Antibody variants against a plasmid stabilization system protein

An aspartate on one strand of the target, met by arginines from the antibody heavy chain, is the most distinctive residue of this site. The target is a plasmid stabilization system protein from Methanosarcinaceae, and the binder is an antibody Fv. All structures and binding effects here are computed, with no experimental measurements.

Target sequence: MNYEGLFTNAFKKDLKAIKKKHPDNLNKIVDSIENKILNTPFSEDVKQLTCFNYYRFRVGKYRIIFDFEDDNKLLFLAVDIRSSIYEKLRERFNKC

Starting design: VH: QVELVQSGAEVKKPGESLKISCKGSGYNFALRRIGWVRQAPGKGLEWMGIIRPLDDFIRYSPSFQGQVTISADKSISTAYLQWSSLKASDTAMYYCATLGRLARKRQYWGQGTLVTVSS VL: DIALTQPASVSGSPGQSITISCTGTSSDGGLSDLVSWYQQHPGKAPKLMIYDVSKRPSGVSNRFSGSKSGNTASLTISGLQAEDEADYYCSSGNEYSPDPVFGGGTKLTVL

Modelled complex:
């Protein structure tokens, strides 16, 4: 089942930052979204986050954070390296 | 066509247990958050909590934490609201709804379950 | 906690326009752009009238419109009709928080 991607403004800003610093990593992230996550959000690389009501997908050192918005749509919320992603989520979520 | 169908009205005594249900159809039940909303007679809407059936992630309103149990069985597309010991103050209409963190146009509400708790 | 404040009641005559306000009172960032309005007739479930501040679902009359300025969202009903007499609730969402918030409700009386 193919999903439609919805992207928050904050997620778009995350992608712009990665494009500026690490353009090859941006290509891997975009490829993972278009060809893996949006095809099936149930792969081994997907894990539920303990504190947040979201899922993460692993792409090398990066974590793509998304959630189900509708029965055929995924909402993309954040992307960053593993060491930074949870602080970014706490900042955006205002808790945890 | 999306539909949320709730279990029928209940008349109970204080101290009794109760489990009411909300069956969803016409959409992917496991993937959508479903929430419970209480409305006491003549009062406003109170959010009680939500569940995502796919992974049983539950979040309660602080006012209802420890007062009720929210659960779901995705194999039969059904969410539940449960009390271990009812109080007279639990008398209210209870709605299930496809609520989430976002106010989107694809929101659906059950017809309501009236719970009456009286001595 | 109460994060959204609505007037308890408003009234208007048939054909007039009325506005119902919804003000964010939380210090946690105020009212977002993810505001919904619900209409509830007695004994019925709430019906979504407005989402994302100003958008109408299919089947909702264009007499209903929504707007937001700062921490206050507004529902405007033009060409008021007897069937508009109901309770109206605002709700606020957040892109990241799963916790919906409802206003206290406003009873609209059509005189």
């Amino acid at each position: 089942m193919n999903y439609e991607g919805l992207f928050t403004n904050a997620f778009k800003k995350d992608l712009k930052a990665i494009k500026k610093k690490h353009p090859d990593n941006l290509n891997k992230i975009v490829d993972s979204i278009e060809n893996k996550i949006l095809n099936t959000p149930f792969s081994e690389d997907v894990k539920q986050l303990t504190c947040f009501n979201y899922y993460r997908f692993r792409v090398g050192k990066y974590r793509i954070i998304f959630d189900f918005e509708d029965d055929n749509k995924l909402l993309f919320l954040a992307v960053d390296i593993r060491s930074s992603i949870y602080e970014k989520l706490r900042e955006r979520f205002n808790k945890c | 066509q999306v539909e949320l169908v709730q279990s029928g009205a209940e008349v109970k005594k204080p101290g009794e247990s109760l489990k009411i249900s909300c069956k969803g159809s016409g959409y992917n039940f496991a993937l959508r958050r479903i929430g419970w909303v209480r409305q006491a007679p003549g009062k406003g809407l109170e959010w009680m909590g939500i569940i995502r059936p796919l992974d049983d992630f539950i979040r309660y309103s602080p006012s209802f934490q420890g007062q009720v149990t929210i659960s779901a069985d995705k194999s039969i597309s059904t969410a539940y609201l449960q009390w271990s010991s009812l109080k007279a103050s639990d008398t209210a209409m209870y709605y299930c709804a496809t609520l989430g963190r976002l106010a989107r146009k694809r929101q659906y509400w059950g017809q309501g379950t009236l719970v009456t708790v009286s001595s | 906690d109460i994060a959204l404040t609505q007037p308890a009641s408003v009234s208007g005559s048939p054909g007039q326009s009325i506005t119902i306000s919804c003000t964010g009172t939380s210090s946690d960032g105020g009212l977002s752009d993810l505001v919904s309005w619900y209409q509830q007739h007695p004994g019925k479930a709430p019906k979504l009238m407005i989402y994302d501040v100003s958008k109408r679902p299919s089947g909702v009359s264009n007499r209903f419109s929504g707007s937001k300025s700062g921490n206050t969202a507004s529902l405007t009903i033009s060409g008021l009709q007897a069937e508009d007499e109901a309770d109206y609730y605002c709700s606020s969402g957040n892109e990241y928080s799963p916790d919906p918030v409802f206003g206290g409700g406003t009873k609209l009386t059509v005189l």

Numbering is sequential along each chain. The aspartate, Asp67, shares an acidic stretch of the target with Glu69, Asp70 and Asp71, faced by heavy-chain Arg32, Arg33, Arg52, Arg101 and Arg106. Light-chain Tyr96 rests against target Leu77, Arg92 and Phe93. Each round makes one mutation in the current lead, initially the starting design, and is compared with it.

(1) Heavy-chain N28V ranks worse and is not kept. Asn28, in CDR-H1, only grazes target Asp71, and the valine variant cannot be placed reliably. A polar side chain may suit this acidic edge better, but the contacts do not establish a cause.

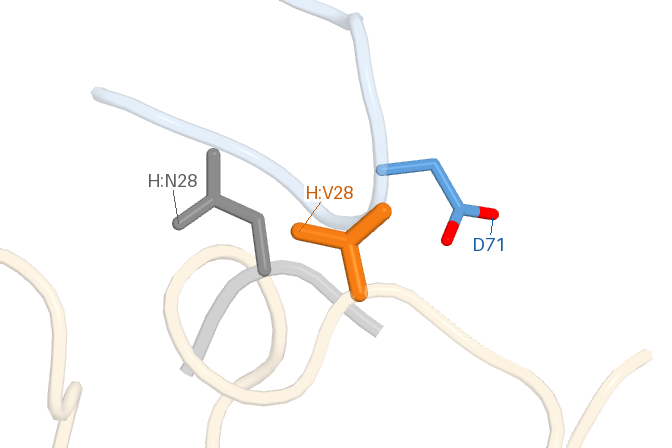
Heavy-chain N28V beside target Asp71, with the old side chain gray, the new one orange and the target blue. Throughout, dashed lines are the polar contacts of just the one model drawn; the text goes by what most predictions agree on, which may be fewer bonds.

(2) Predicted affinity increases with heavy-chain G100A, which becomes the current lead. Gly100 in CDR-H3 has no stable target contact, and alanine just brushes target Glu69. New hydrogen bonds join the heavy-chain Asn28 backbone to target Asp71, heavy-chain Arg52 to target Tyr55, and heavy-chain Arg101 to the target Phe68 backbone, although heavy-chain Leu102 stops packing against Glu69. Alanine is less flexible than glycine and may help by steadying the loop.

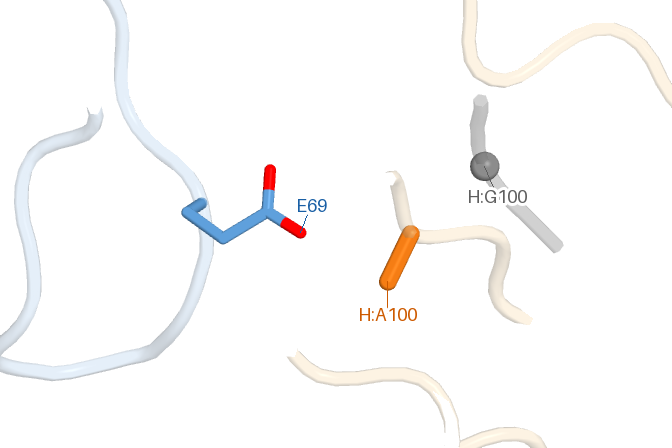
Heavy-chain G100A near target Glu69, with the old binder laid onto the new pose.

(3) Light-chain D99W is predicted to be severely damaging and is dropped. Asp99 in CDR-L3 forms a salt bridge with target Lys95, whereas the tryptophan variant has no dependable modelled placement. Losing the negative charge and adding a large ring are both plausible causes.

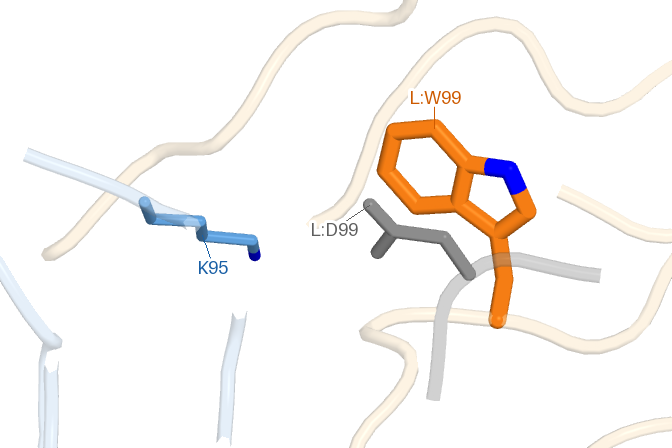
Light-chain D99W with target Lys95.

(4) With heavy-chain R32W, predicted affinity is much lower, so arginine stays. Arg32 in CDR-H1 lies against target Asp70 and forms a salt bridge with it. The variant's geometry is uncertain, but a neutral indole cannot supply that charge pairing, which probably contributes to the loss.

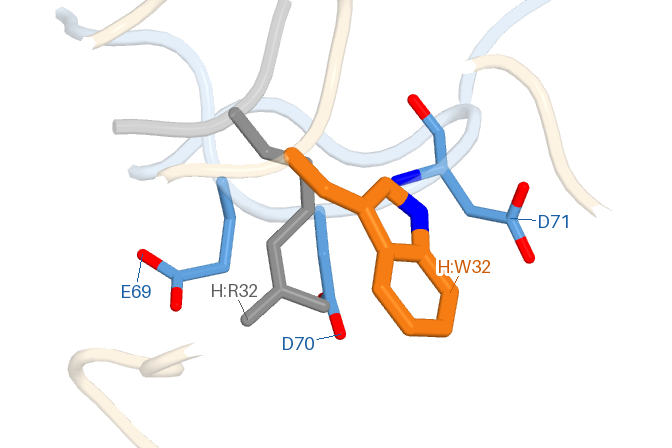
Heavy-chain R32W with target Glu69, Asp70 and Asp71.

(5) Heavy-chain N28Y ranks far worse and is discarded. In the current lead, Asn28 rests against target Asp71 and hydrogen-bonds to it through the backbone. Tyrosine, like valine, yields no trustworthy arrangement. Together these rounds suggest that a small polar residue fits here better than a branched hydrophobic or aromatic one.

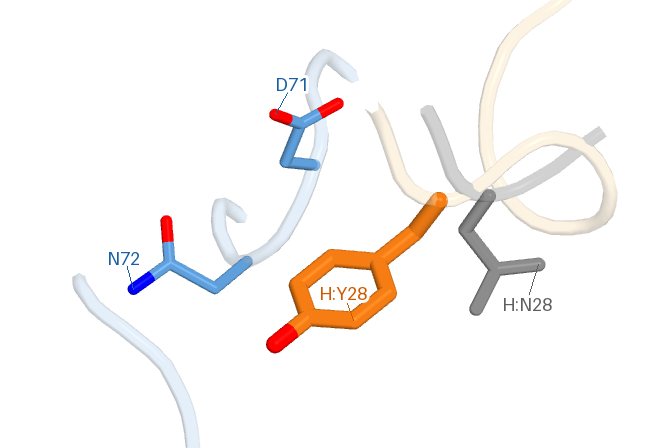
Heavy-chain N28Y beside target Asp71 and Asn72.

(6) Predicted affinity decreases with heavy-chain L102K, leaving the current lead unchanged. At this CDR-H3 position, lysine keeps leucine's backbone hydrogen bond to target Glu69 and its packing against target Leu75. Light-chain Tyr96 gains contact with target Ala10, while light-chain Ser97 loses target Phe93. The new charge finds no salt bridge and may be costly beside the nonpolar Leu75.

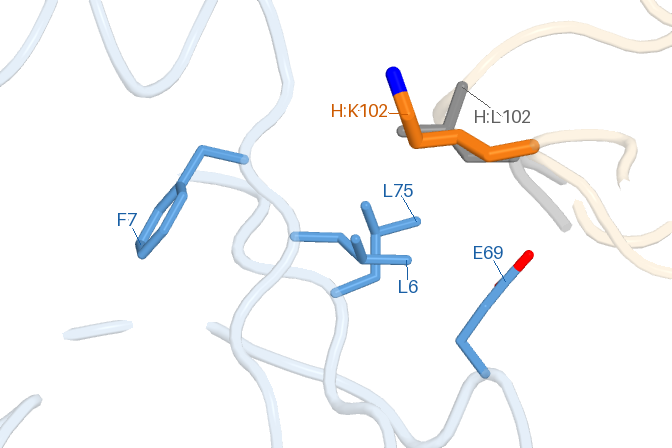
Heavy-chain L102K among target Leu6, Phe7, Glu69 and Leu75.

(7) The modelled interface improves with heavy-chain L102V, which is carried forward alongside G100A. Valine preserves the backbone hydrogen bond to target Glu69 and the contact with target Leu75, and it also packs against Glu69. Its shorter, branched side chain appears to fit more snugly while remaining nonpolar.

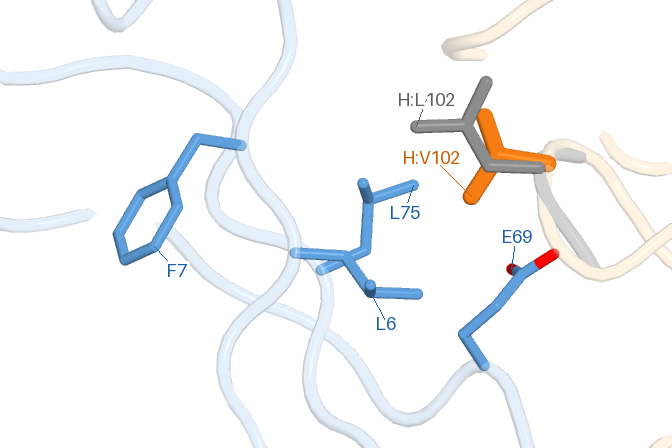
Heavy-chain L102V among target Leu6, Phe7, Glu69 and Leu75.

(8) Heavy-chain L31Y lowers predicted affinity and is set aside. Leu31 in CDR-H1 sits against target Phe68, and tyrosine reaches target Phe42 as well. However, hydrogen bonds disappear between heavy-chain Arg33 and the target Asn53 backbone and between light-chain Tyr96 and target Thr8, and light-chain Ser97 leaves target Phe93. The larger ring may shift the binder at the expense of these contacts.

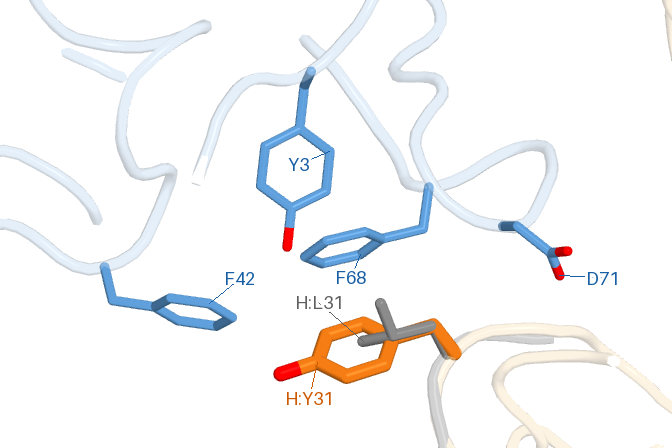
Heavy-chain L31Y with target Tyr3, Phe42, Phe68 and Asp71.

(9) Light-chain Y96F is predicted to be tolerated, ranking about the same, and the current lead keeps tyrosine. Removing this CDR-L3 hydroxyl eliminates hydrogen bonds to target Thr8 and the target Leu77 backbone. Phenylalanine still packs against target Leu77 and Arg92, exchanges target Thr8 and Phe93 for Ala10, and retains the backbone hydrogen bond to target Tyr54. The ring and backbone thus seem to matter more than the hydroxyl.

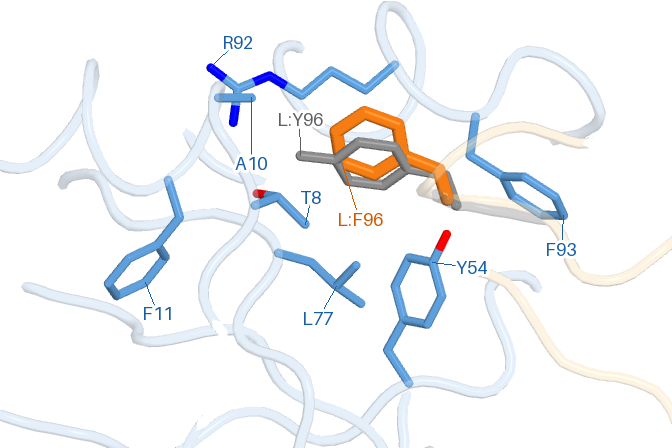
Light-chain Y96F with target Thr8, Ala10, Tyr54, Leu77, Arg92 and Phe93.

(10) The modelled interface deteriorates with heavy-chain A103R, which is not retained. Ala103 in CDR-H3 touches target Glu69 and hydrogen-bonds to it through the backbone, whereas arginine makes no lasting target contact. The bond from heavy-chain Asn28 to target Asp71 also goes, and target Lys95 switches partners from light-chain Asp99 to light-chain Asp1. Nearby acids apparently do not guarantee an added arginine a partner.

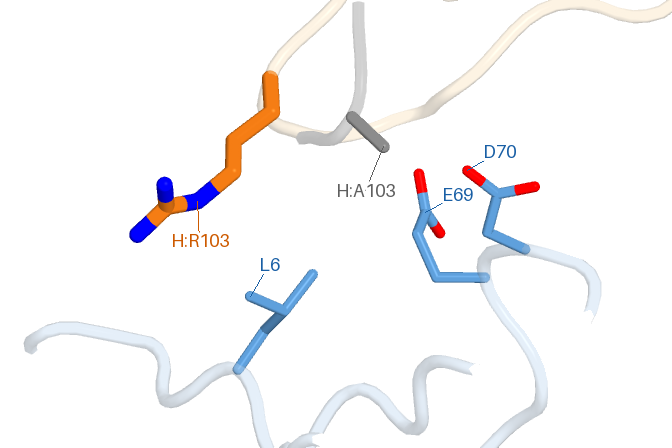
Heavy-chain A103R near target Leu6, Glu69 and Asp70.

(11) Predicted affinity decreases sharply with light-chain E95W, so glutamate remains. Glu95 in CDR-L3 lies against target Thr8, and tryptophan additionally reaches target Leu75. Meanwhile, heavy-chain Asn28 and Arg52 lose their respective hydrogen bonds to target Asp71 and Tyr55, and heavy-chain Ala103 stops packing against target Glu69. The bulky ring may unsettle the heavy chain's fit.

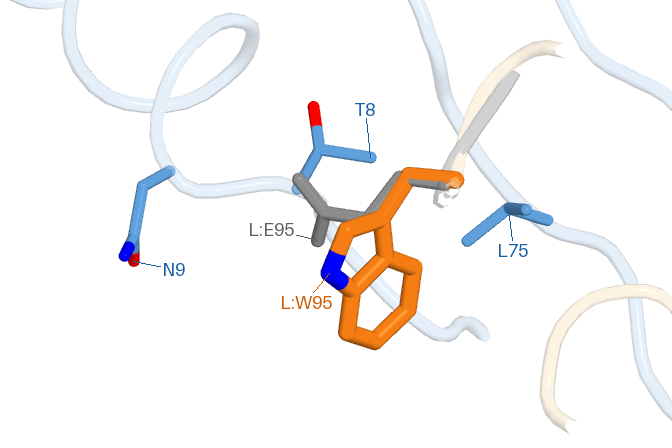
Light-chain E95W with target Thr8, Asn9 and Leu75.

(12) Heavy-chain R101H ranks far worse and is dropped. Arg101 in CDR-H3 forms salt bridges with target Asp67 and Glu69 and hydrogen-bonds to the target Phe68 backbone. Histidine offers a hydrogen bond to Asp67 and keeps the backbone bond to Glu69, but the salt bridges vanish. Among other changes, heavy-chain Val102 loses target Leu75. Shorter and mostly neutral, histidine probably lacks the reach and charge this position needs.

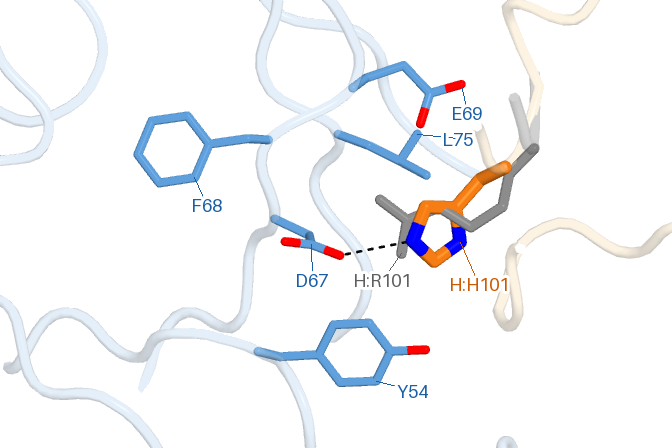
Heavy-chain R101H among target Tyr54, Asp67, Phe68, Glu69 and Leu75.

(13) Heavy-chain A103Q leaves predicted affinity essentially unchanged and is not adopted. Unlike arginine, glutamine preserves alanine's packing and backbone hydrogen bond with target Glu69, and it extends to target Leu6 and Lys73. Light-chain Asp1 gains a salt bridge to target Lys95, while light-chain Tyr96 loses target Phe93. Holding Glu69 appears more important than enlarging the contact area.

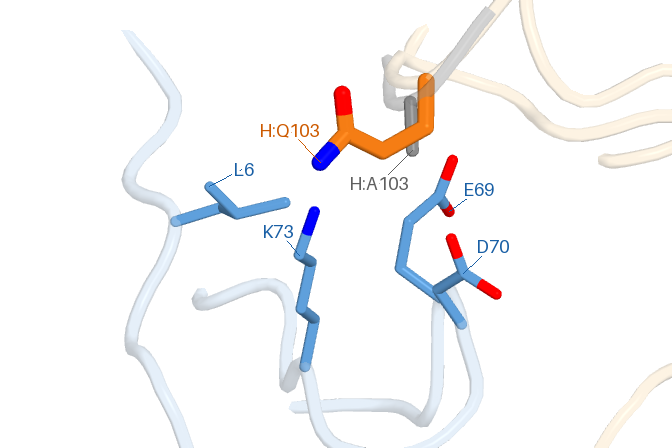
Heavy-chain A103Q near target Leu6, Glu69, Asp70 and Lys73.

(14) Light-chain E95S is predicted to be damaging, and the current lead stands. Serine touches target Thr8 as glutamate does, and nothing changes elsewhere, so the contacts do not explain the result.

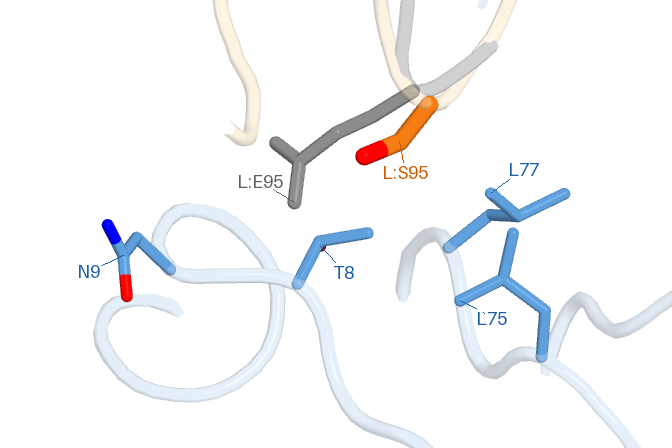
Light-chain E95S with target Thr8, Asn9, Leu75 and Leu77.

(15) Predicted affinity is higher with heavy-chain R52K, which joins the current lead. In CDR-H2, lysine retains arginine's salt bridge to target Asp67 and hydrogen bond to target Tyr55. It packs against target Asn53 instead of Tyr55 and gives up the hydrogen bonds to Asn53. A smaller charged group may fit better among the arginines around Asp67, though the contacts alone do not show this.

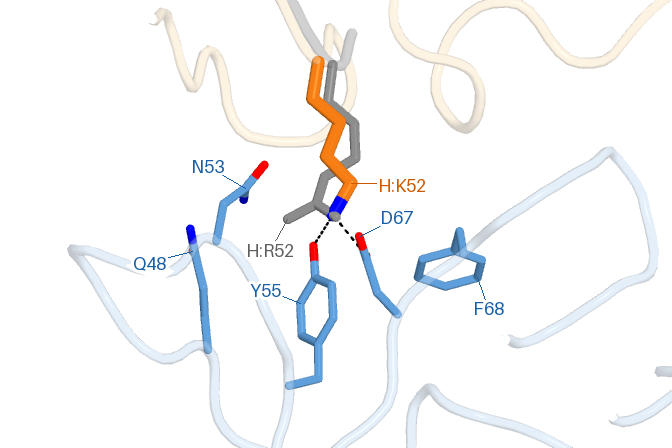
Heavy-chain R52K with target Gln48, Asn53, Tyr55, Asp67 and Phe68.

(16) Heavy-chain R32W, now made in the updated lead, again ranks far worse and is discarded. Tryptophan hydrogen-bonds to target Asp71, but arginine's packing and salt bridge with target Asp70 are gone, as is the packing of heavy-chain Ala103 against target Glu69. The same outcome in both backgrounds supports a need for the charge pair.

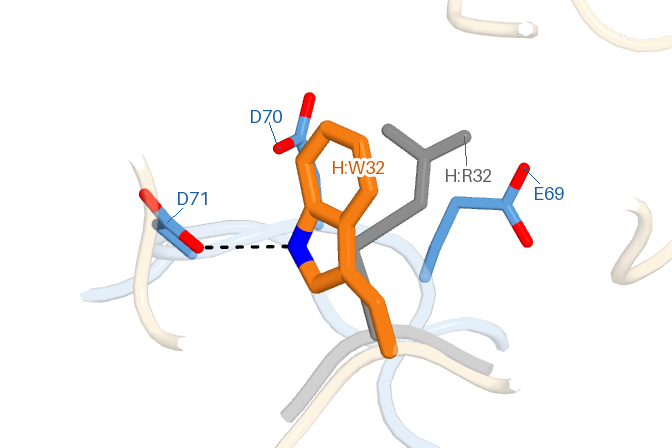
Heavy-chain R32W beside target Glu69, Asp70 and Asp71.

(17) The modelled interface deteriorates greatly with light-chain E95M, which is not kept. Methionine retains target Thr8 and adds target Leu75, and heavy-chain Asp55 gains packing against target Tyr55. However, heavy-chain Arg101 loses its bond to the target Phe68 backbone, and packing is lost between heavy-chain Ala103 and target Glu69 and between light-chain Tyr96 and Thr8. Every replacement tried removes glutamate's charge, which may be a shared cost, and hydrophobic bulk near Leu75 may add to it.

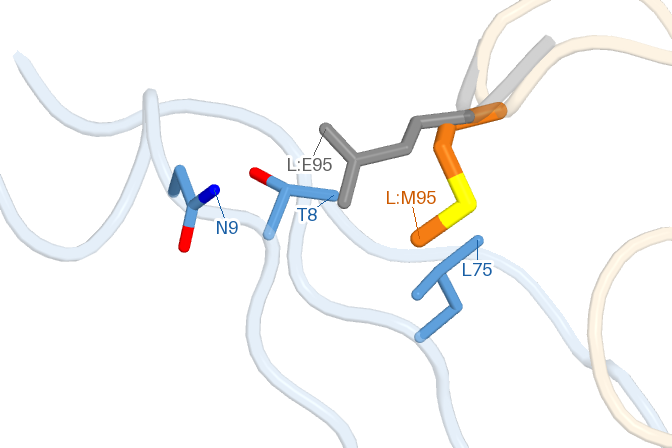
Light-chain E95M with target Thr8, Asn9 and Leu75.

The best design overall comes from round 15 and carries heavy-chain R52K, G100A and L102V. It ranks far better than the start, and its interface is predicted with confidence.

Final design: VH: QVELVQSGAEVKKPGESLKISCKGSGYNFALRRIGWVRQAPGKGLEWMGIIKPLDDFIRYSPSFQGQVTISADKSISTAYLQWSSLKASDTAMYYCATLARVARKRQYWGQGTLVTVSS VL: DIALTQPASVSGSPGQSITISCTGTSSDGGLSDLVSWYQQHPGKAPKLMIYDVSKRPSGVSNRFSGSKSGNTASLTISGLQAEDEADYYCSSGNEYSPDPVFGGGTKLTVL

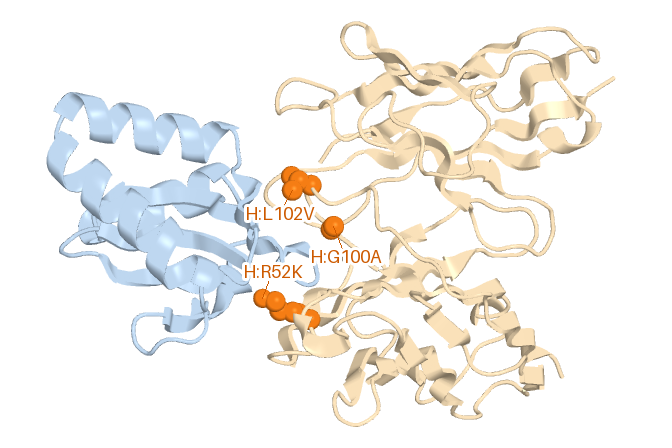
The whole final complex, with the target pale blue, the binder pale orange and the side chains that differ from the start as orange spheres.

The predictions favor a binder that meets the target's acidic stretch with well-placed positive charges: heavy-chain Arg101 at target Asp67 and Glu69, heavy-chain Arg32 at target Asp70, and lysine in preference to arginine at heavy-chain 52. Heavy-chain Arg33 and Arg106 also form salt bridges there, although neither is varied. In CDR-H3, compact residues are favored, with alanine at 100 and valine at 102, while either alanine or glutamine at 103 keeps the backbone bonded to target Glu69.

Around this core, the predictions favor heavy-chain Asn28 and Leu31, light-chain Glu95, an aromatic ring at light-chain 96, and light-chain Asp99 opposite target Lys95. They disfavor replacing salt-bridging residues with aromatics, adding positive charge at heavy-chain 102 or 103, and placing large aromatic or hydrophobic side chains at heavy-chain 28 or 31 or light-chain 95, even where these touch more of the target.